# Editing an antibody against a Prauserella zinc-finger protein

The starting design is an antibody Fv, a heavy and a light variable domain, modelled against a short helix and the neighbouring loops and strands of a transcription factor zinc-finger domain-containing protein from Prauserella. All structures and binding effects here are predicted by computation, with no experimental measurement behind them.

Target sequence: MSNMSDAVPCPRCHGQGVVLTAKIVRTQELIRICDECDAVWPPDADLDVRRFVDFGTYMERQGFPGLWDEIVEL

Starting design: VH: EVQLVESGGGLVQPGGSLRLSCAASGFTISSYSTHWVRQAPGKGLEWVAVINTNSGYTAYADSVKGRFTISADTSKNTAYLQMNSLRAEDTAVYYCARIGGGFNQALAYWGQGTLVTVSS VL: DIQMTQSPSSLSASVGDRVTITCRASQDILFFVAWYQQKPGKAPKLLIYSADDLQSGVPSRFSGSGSGTDFTLTISSLQPEDFATYYCQQDFALRLTFGQGTKVEIK

The two are predicted to dock like this:
Amino acid sequence: MSNMSDAVPCPRCHGQGVVLTAKIVRTQELIRICDECDAVWPPDADLDVRRFVDFGTYMERQGFPGLWDEIVEL
Amino acid sequence: EVQLVESGGGLVQPGGSLRLSCAASGFTISSYSTHWVRQAPGKGLEWVAVINTNSGYTAYADSVKGRFTISADTSKNTAYLQMNSLRAEDTAVYYCARIGGGFNQALAYWGQGTLVTVSS
Amino acid sequence: DIQMTQSPSSLSASVGDRVTITCRASQDILFFVAWYQQKPGKAPKLLIYSADDLQSGVPSRFSGSGSGTDFTLTISSLQPEDFATYYCQQDFALRLTFGQGTKVEIK
Repeated sequence: MSNMSDAVPCPRCHGQGVVLTAKIVRTQELIRICDECDAVWPPDADLDVRRFVDFGTYMERQGFPGLWDEIVEL
Repeated sequence: EVQLVESGGGLVQPGGSLRLSCAASGFTISSYSTHWVRQAPGKGLEWVAVINTNSGYTAYADSVKGRFTISADTSKNTAYLQMNSLRAEDTAVYYCARIGGGFNQALAYWGQGTLVTVSS
Repeated sequence: DIQMTQSPSSLSASVGDRVTITCRASQDILFFVAWYQQKPGKAPKLLIYSADDLQSGVPSRFSGSGSGTDFTLTISSLQPEDFATYYCQQDFALRLTFGQGTKVEIK
């Protein structure tokens, strides 16, 4: 289980949420996601506030529901 | 090596039907959305349809909706485009293409295309 | 559907020239623009995705920029093999749409 002290403050919501690594259950693909504002980044990219997409949009562009039941936190 | 190979094009009369195949190799078709894109002679690219076999979603361009059906057989690693009620304006080279994946929903891999000619 | 308007429709240039092609979306599409090169008789080839990310195997003289509604493809020093038609395309929506194309011809 990840230690909460290793959490990365979300740059989009100014630390109100933390950025987690999650896996999309259907595809096994990894993403980085804020647990408060739902901003998504690629797993190996810098958390650039100009290059995120919201989780709903990210999933819908692939035809998936934008629901947290579709991912698991690693 | 990722490859996509279209087949099934040919000459058909208006009102007729054809089924195009897109045989995939180097990847599993269920892992990525597959698109069909067509290009009429001397014209630009026109998106036709998409399938994601993982979610089961499909979508179609308005110009083909109700006449074309996209499908896939994952055991054969092949996508299909069933084209019914063909019209002269459906004459085009038909490409199948695969997305890059994840953030990249652009068409990173393309087949060579197959020509469909709809003519009396 | 999201319209992608490309300009110019054609241009003439010499080897070594800097070439710029623009594309405007009918709505905000964030950074979800791709650019393709197509030569006669061939399938399109992806050059740029996500506005400015270079596809693997594409020469570094190709670059993309822009966000929101206005996007640009730049060829920094045109080579003989770059004479082709170029298309922009949005992948923001499930229903993909392409620009009309820009034909780049040798002067």

Residues are numbered sequentially along each chain, not by an antibody scheme. Both chains close around Arg61 in the target's helix. The heavy chain's second binding loop, CDR-H2, lies along target Gln62, Gly63 and Phe64 and reaches Arg26, while heavy Phe103 rests against target Val40, Trp41, Pro42, Val53 and Tyr58. The light chain also meets target Arg51, in a loop.

## 1. Heavy N52S and Y57H

What happens when two CDR-H2 side chains shrink? Together, heavy N52S and Y57H are expected to hurt badly, so the starting design remains the running best.

Heavy Asn52 hydrogen-bonds to the backbone of target Gln62, and heavy Tyr57 lies against target Gly63. Serine may be too short for that bond, and histidine offers less surface. The mutant cannot be placed reliably, however, and the two effects cannot be separated.

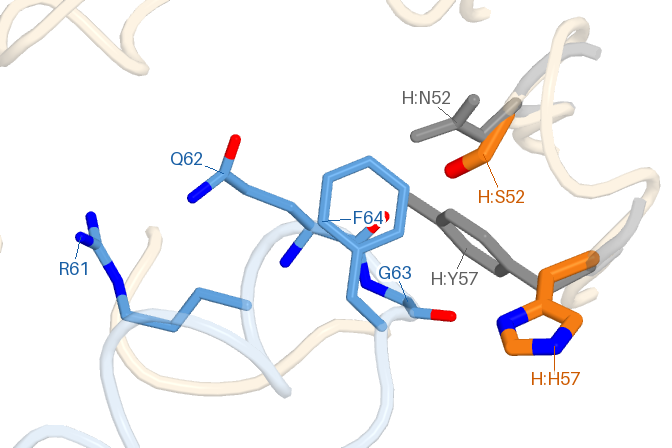
Heavy N52S and Y57H are laid onto the earlier pose near target Arg61 to Phe64, with old side chains gray, new ones orange and target residues blue. Each close-up shows one of several predicted models, with close polar atoms joined by dashes; the description keeps to bonds found in a majority of the models.

## 2. Light F32K

How does lysine fare in place of a CDR-L1 phenylalanine? Light F32K is expected to hurt greatly and is dropped.

Light Phe32 sits against target Val53 and Arg61, whereas the mutant's contacts are uncertain. Lysine would bring a positive charge beside a hydrophobic valine and a positive arginine, which probably suits neither.

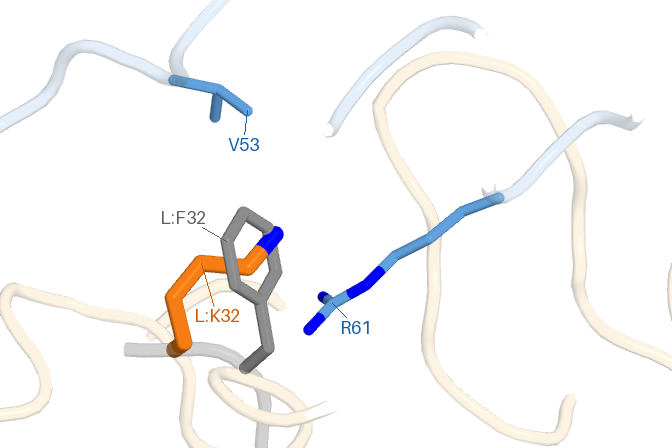
Light F32K is shown with target Val53 and Arg61.

## 3. Heavy G102R and light F32I

What if heavy G102R is paired with light F32I? The pair is expected to hurt severely, and neither edit is kept.

Heavy Gly102, in CDR-H3, only grazes target Glu29, Tyr58, Arg61 and Gln62. Arginine may not fit there, even with a glutamate nearby. Isoleucine meanwhile reshapes the light chain's surface against target Val53 and Arg61. No dependable model of the complex emerges, and either edit could be responsible.

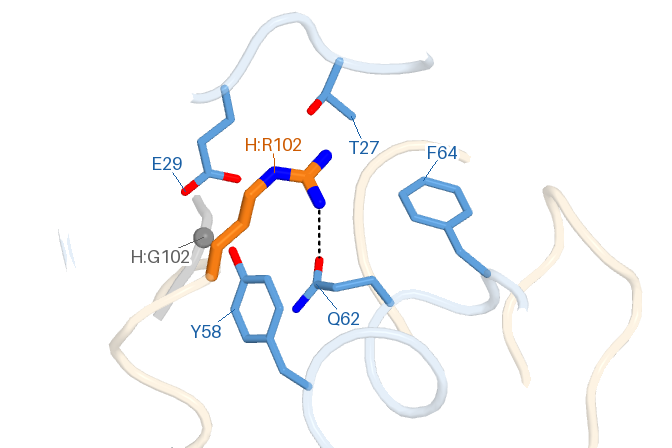
Heavy G102R appears among target Thr27, Glu29, Tyr58, Gln62 and Phe64.

## 4. Heavy I99T and light L94I

What comes of editing both third loops, with heavy I99T and light L94I? This combination is expected to help greatly. It becomes the running best, and both edits are carried forward.

Light Leu94 leans on target Arg61, and isoleucine, which branches closer to the backbone, touches Gln62 as well. Heavy residue 99 has no lasting contact with the target as either isoleucine or threonine. The antibody shifts its seat, bringing heavy Asn52 against target Phe64 and heavy Gln105 against target Gln62. A closer fit around the end of the helix may explain the gain, but neither edit can be credited alone, since threonine could act indirectly through the shape of CDR-H3.

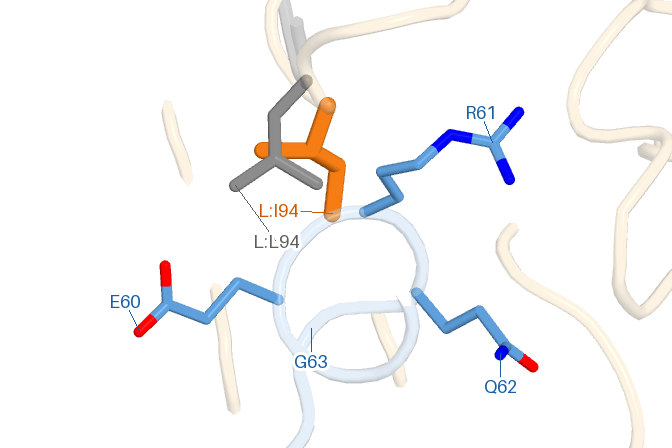
Light L94I is drawn beside target Glu60, Arg61, Gln62 and Gly63.

## 5. Light D53Y

What does trading an acid for a ring do in CDR-L2? Compared with the new running best, light D53Y is expected to hurt badly.

Light Asp53 forms a salt bridge with target Arg51. Tyrosine still lies against the arginine but carries no charge, which suggests that surface contact is a poor substitute for charge pairing here.

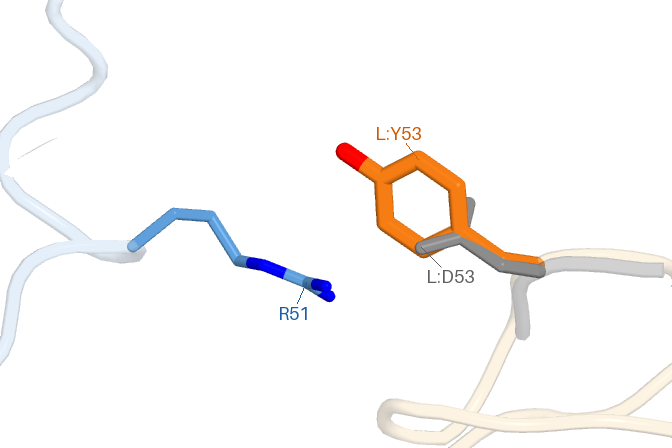
Light D53Y is shown next to target Arg51.

## 6. Light F92D

And a ring traded for an acid in CDR-L3? Light F92D is expected to hurt a great deal and is set aside.

Light Phe92 covers Thr57 in the target's helix. Aspartate gives that up and merely brushes target Arg61, forming no salt bridge. The antibody also moves: the backbone of heavy Phe103 loses its hydrogen bond to target Arg61, and light Ile94 parts from target Arg61 and Gln62. The ring seems to help hold its neighbours in position.

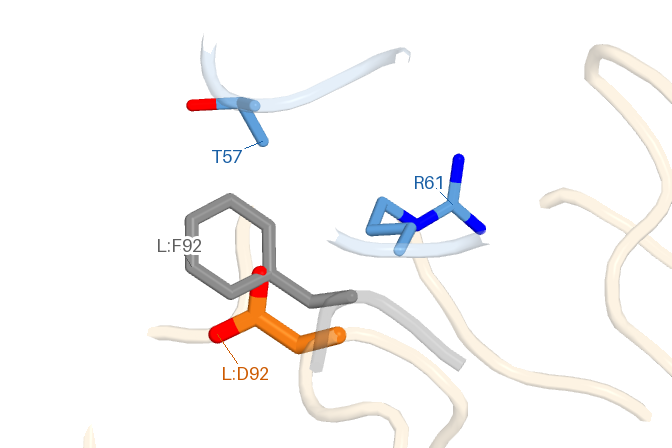
Light F92D appears with target Thr57 and Arg61.

## 7. Light D91W

How does tryptophan do one position earlier? Light D91W is expected to hurt severely, leaving the running best unchanged.

Light Asp91 holds target Arg61 through a salt bridge and a hydrogen bond from its own backbone. Tryptophan removes the charge and adds bulk where several loops converge. Either could matter, though the mutant's placement is too uncertain to tell.

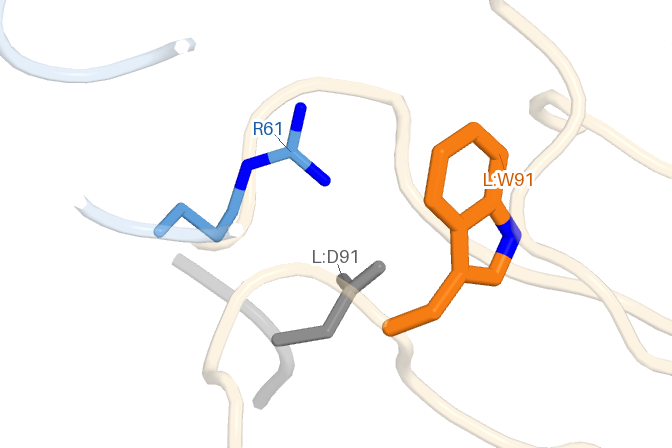
Light D91W is drawn with target Arg61.

## 8. Heavy N52K

What follows when heavy Asn52 becomes lysine? Heavy N52K is expected to hurt by a wide margin.

In the running best, this asparagine bonds to the backbone of target Gln62 and touches Phe64. Lysine can donate hydrogen bonds too, but is probably too long to make this one. The prediction settles on no clear arrangement for it.

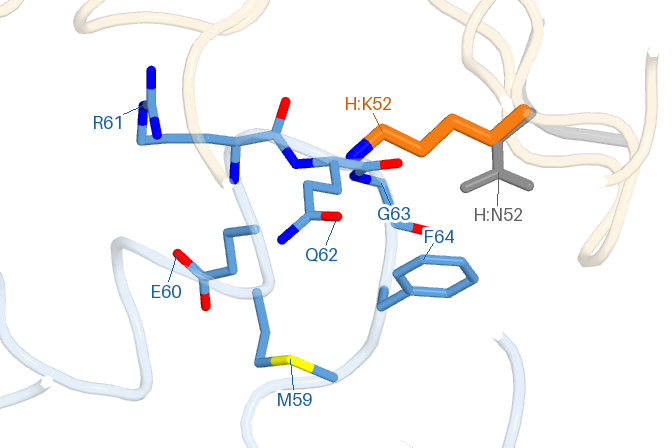
Heavy N52K is overlaid on the earlier pose beside target Met59 to Phe64.

## 9. Light F31V and F32M

What if both CDR-L1 phenylalanines become nonaromatic? Light F31V with F32M is expected to hurt greatly, and both edits are discarded.

Light Phe31 rests on target Arg51, and light Phe32 on target Val53 and Arg61. The replacements remain hydrophobic, so that property alone appears insufficient. Valine may fall short of Arg51, or flexible methionine may sit less firmly, but there is no trustworthy structure to distinguish these ideas.

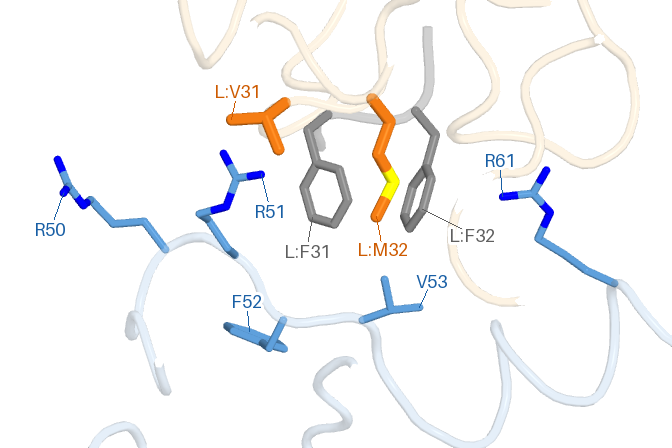
Light F31V and F32M are shown with target Arg50, Arg51, Phe52, Val53 and Arg61.

## 10. Heavy N54F

How does phenylalanine compare with asparagine at heavy position 54? Heavy N54F is expected to hurt, though less than the earlier losing mutants, and is not kept.

Heavy Asn54 lies against target Arg26 and Phe64, and hydrogen-bonds with both the backbone and side chain of Arg26. Phenylalanine keeps the packing without the bonds. Elsewhere, heavy Asn52 gains contact with target Gly63 and the backbone of light Phe92 bonds to target Arg61, while light Ile94 leaves target Gln62. The losses apparently outweigh the gains.

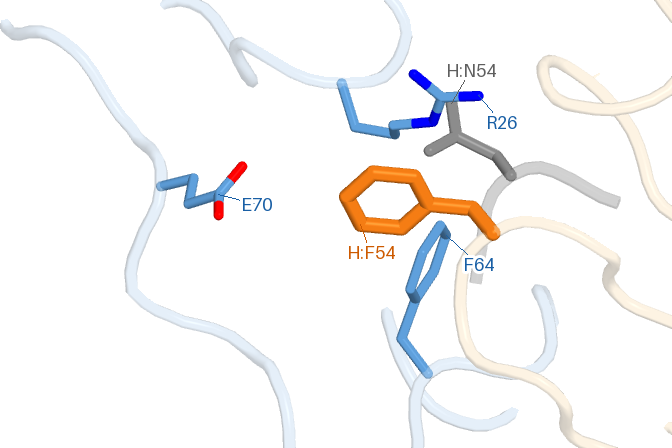
Heavy N54F appears near target Arg26, Phe64 and Glu70.

## 11. Heavy G102N

What does a modest polar side chain do at heavy position 102? Heavy G102N is expected to hurt badly.

In the running best, the backbone of heavy Gly102 hydrogen-bonds to target Arg61. Glycine takes up little room and permits turns that other residues resist, so asparagine may crowd the helix or distort the loop. Its own contacts cannot be read with confidence.

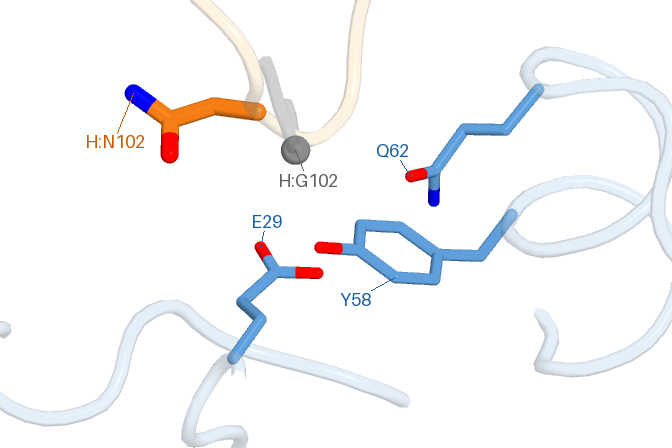
Heavy G102N is laid onto the earlier pose near target Glu29, Tyr58 and Gln62.

## 12. Heavy G102A and Q105K

What about alanine there, along with a lysine further along CDR-H3? Heavy G102A and Q105K are jointly expected to hurt a great deal.

Alanine adds just a methyl group beside the backbone bond to target Arg61. Heavy Gln105 lies against target Arg61 and Gln62, where lysine would bring like charges together. Crowding and repulsion are both plausible, but the binding geometry is unresolved and neither edit is tested alone.

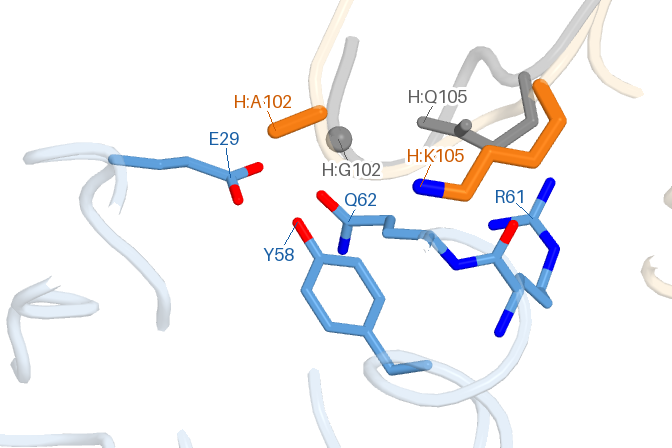
Heavy G102A and Q105K are overlaid on the earlier pose with target Glu29, Tyr58, Arg61 and Gln62.

## 13. Heavy S33D and light D53Y

What happens when light D53Y returns with heavy S33D? This mutant is expected to hurt severely, and the running best stands.

Heavy Ser33, in CDR-H1, hydrogen-bonds to the backbone of target Gln62, and aspartate cannot donate a hydrogen bond as serine can. Tyrosine again removes the charge that pairs with target Arg51. The mutant finds no convincing seat, and because light D53Y is already costly alone, the effect of heavy S33D remains unclear.

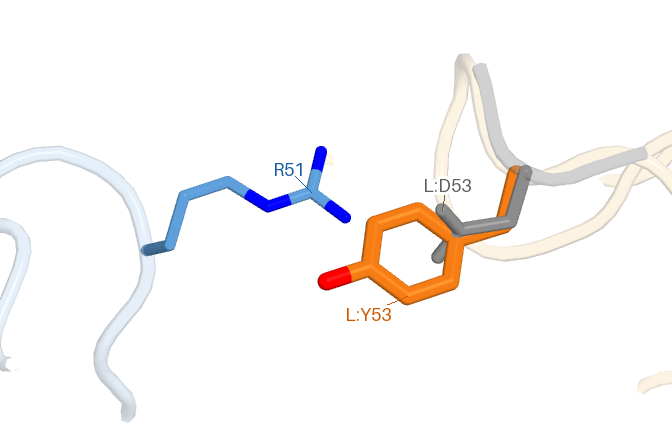
Light D53Y is superimposed on the earlier pose beside target Arg51.

## 14. Heavy N54Y and light I94F

How does the design respond to a new ring on each chain? Heavy N54Y with light I94F is expected to hurt greatly.

Heavy Tyr54 touches target Arg26, Phe64 and Pro65 and hydrogen-bonds to Glu70, but loses asparagine's bonds to Arg26. Light Phe94 meets target Gly63 instead of Arg61 and Gln62. Heavy Asn52 also gains target Gly63, and the backbone of heavy Gly102 bonds to target Gln62. Against that, heavy Ser55, heavy Tyr57 and light Leu30 lose their packing with target Phe64, Gly63 and Val53, respectively. The new contacts seem not to repay those displaced, although each edit's share is unknown.

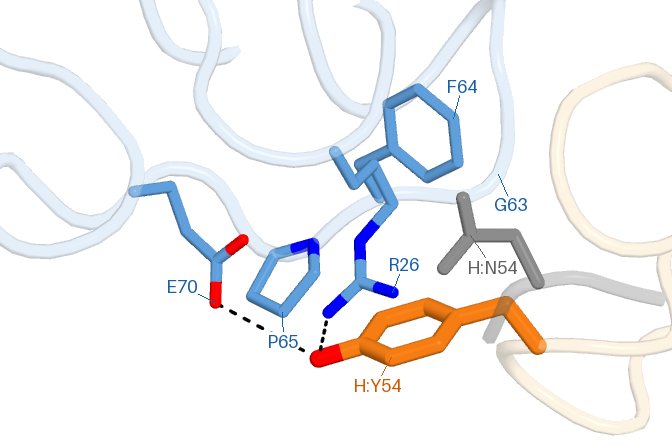
Heavy N54Y is drawn with target Arg26, Gly63, Phe64, Pro65 and Glu70.

## 15. Heavy G102Y

What if heavy Gly102 becomes aromatic? Heavy G102Y is expected to hurt by a large margin.

Tyrosine might in principle pair with nearby target Tyr58, but no reliable complex is predicted. As with asparagine, the likely difficulty is fitting a side chain where the loop's backbone comes close enough to bond with target Arg61.

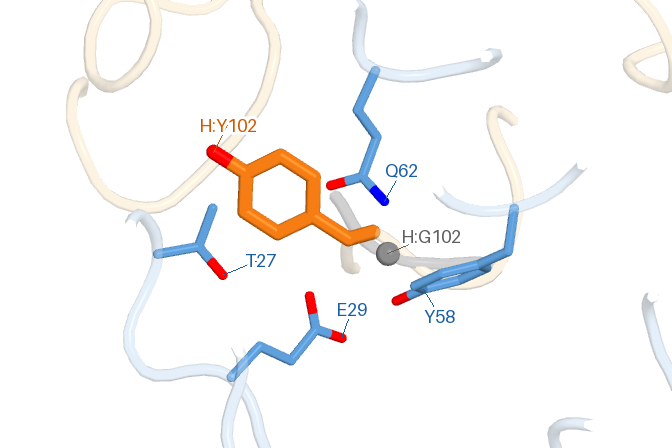
Heavy G102Y appears among target Thr27, Glu29, Tyr58 and Gln62.

## 16. Heavy N52L

How does a nonpolar residue of similar size do in place of heavy Asn52? Heavy N52L is expected to hurt badly.

Leucine could conceivably keep the contact with target Phe64, but its side chain cannot bond to the backbone of Gln62. Although its placement is doubtful, the result, taken with serine and lysine, suggests that both polarity and length matter here.

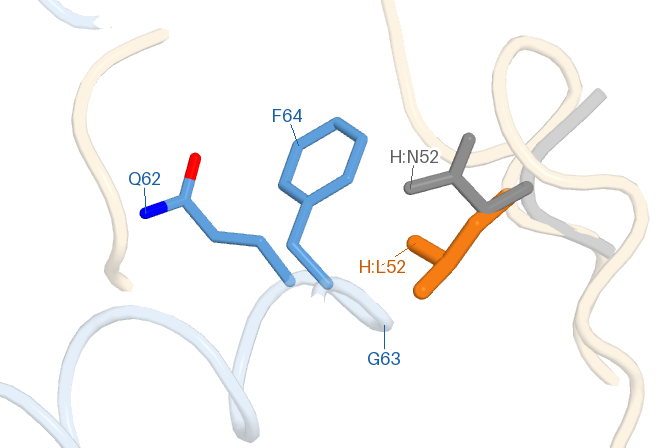
Heavy N52L is laid onto the earlier pose near target Gln62, Gly63 and Phe64.

## 17. Heavy Q105R

What does arginine do at heavy position 105? Heavy Q105R is expected to hurt severely and is dropped.

Neutral glutamine fits against target Arg61 and Gln62. Arginine is longer and positive, so it may crowd or repel Arg61, as the earlier lysine may also do. The model is too uncertain to show new contacts.

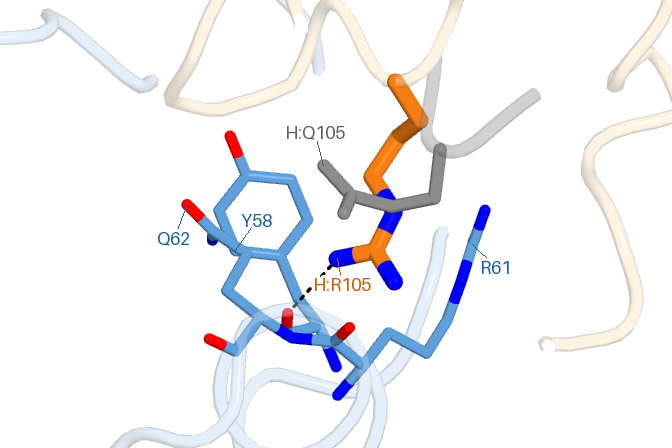
Heavy Q105R is shown with target Tyr58, Arg61 and Gln62.

## 18. Light F32L

How does leucine fare in place of light Phe32? Light F32L is expected to help, and this mutant becomes the running best.

Leucine keeps the contacts with target Val53 and Arg61, and neighbouring light Phe31 now reaches Val53 too. A smaller hydrophobic side chain may let the loop settle more closely. The earlier isoleucine and methionine each come with a second edit, so those mutants never establish that a ring is needed here.

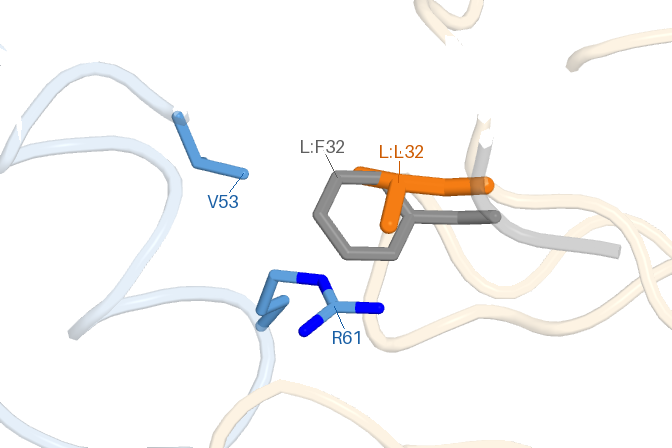
Light F32L is drawn beside target Val53 and Arg61.

## Which design comes out best?

The overall best carries heavy I99T, light L94I and light F32L. Together these edits are expected to help greatly relative to the start, and the interface is predicted with confidence.

Final design: VH: EVQLVESGGGLVQPGGSLRLSCAASGFTISSYSTHWVRQAPGKGLEWVAVINTNSGYTAYADSVKGRFTISADTSKNTAYLQMNSLRAEDTAVYYCARTGGGFNQALAYWGQGTLVTVSS VL: DIQMTQSPSSLSASVGDRVTITCRASQDILFLVAWYQQKPGKAPKLLIYSADDLQSGVPSRFSGSGSGTDFTLTISSLQPEDFATYYCQQDFAIRLTFGQGTKVEIK

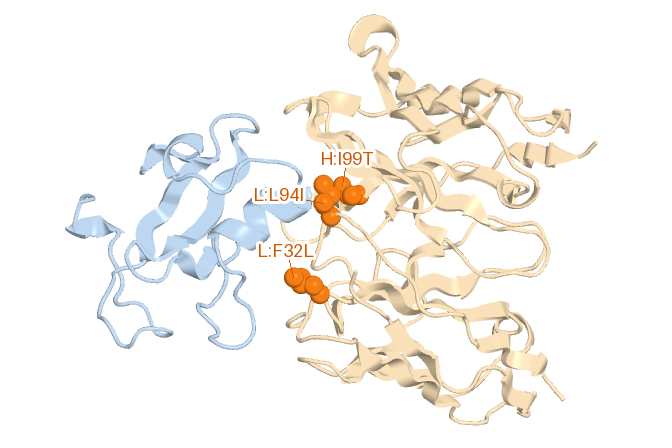
The whole final complex shows the target in pale blue and the binder in pale orange, with the side chains of heavy I99T, light F32L and light L94I as orange spheres.

## What does this target want from a binder?

The predictions favor acids paired with the target's arginines: light Asp91 for Arg61, and light Asp52 and Asp53 for Arg51. Around them they favor well-fitted hydrophobic side chains, with light Phe31 and Leu32 at target Val53, light Phe92 at target Thr57, and light Ile94, introduced together with heavy Thr99, at target Arg61 and Gln62. Heavy Phe103 spans a broad hydrophobic patch, though no mutant tests it.

On the heavy chain, they favor compact polar residues that bond to the target's backbone, notably Asn52 and Asn54, along with glycine at 102 and neutral glutamine at 105. They disfavor positive charges near target Arg61, side chains at heavy 102, an acid at light 92, and rings that replace a salt bridge or hydrogen bond with packing.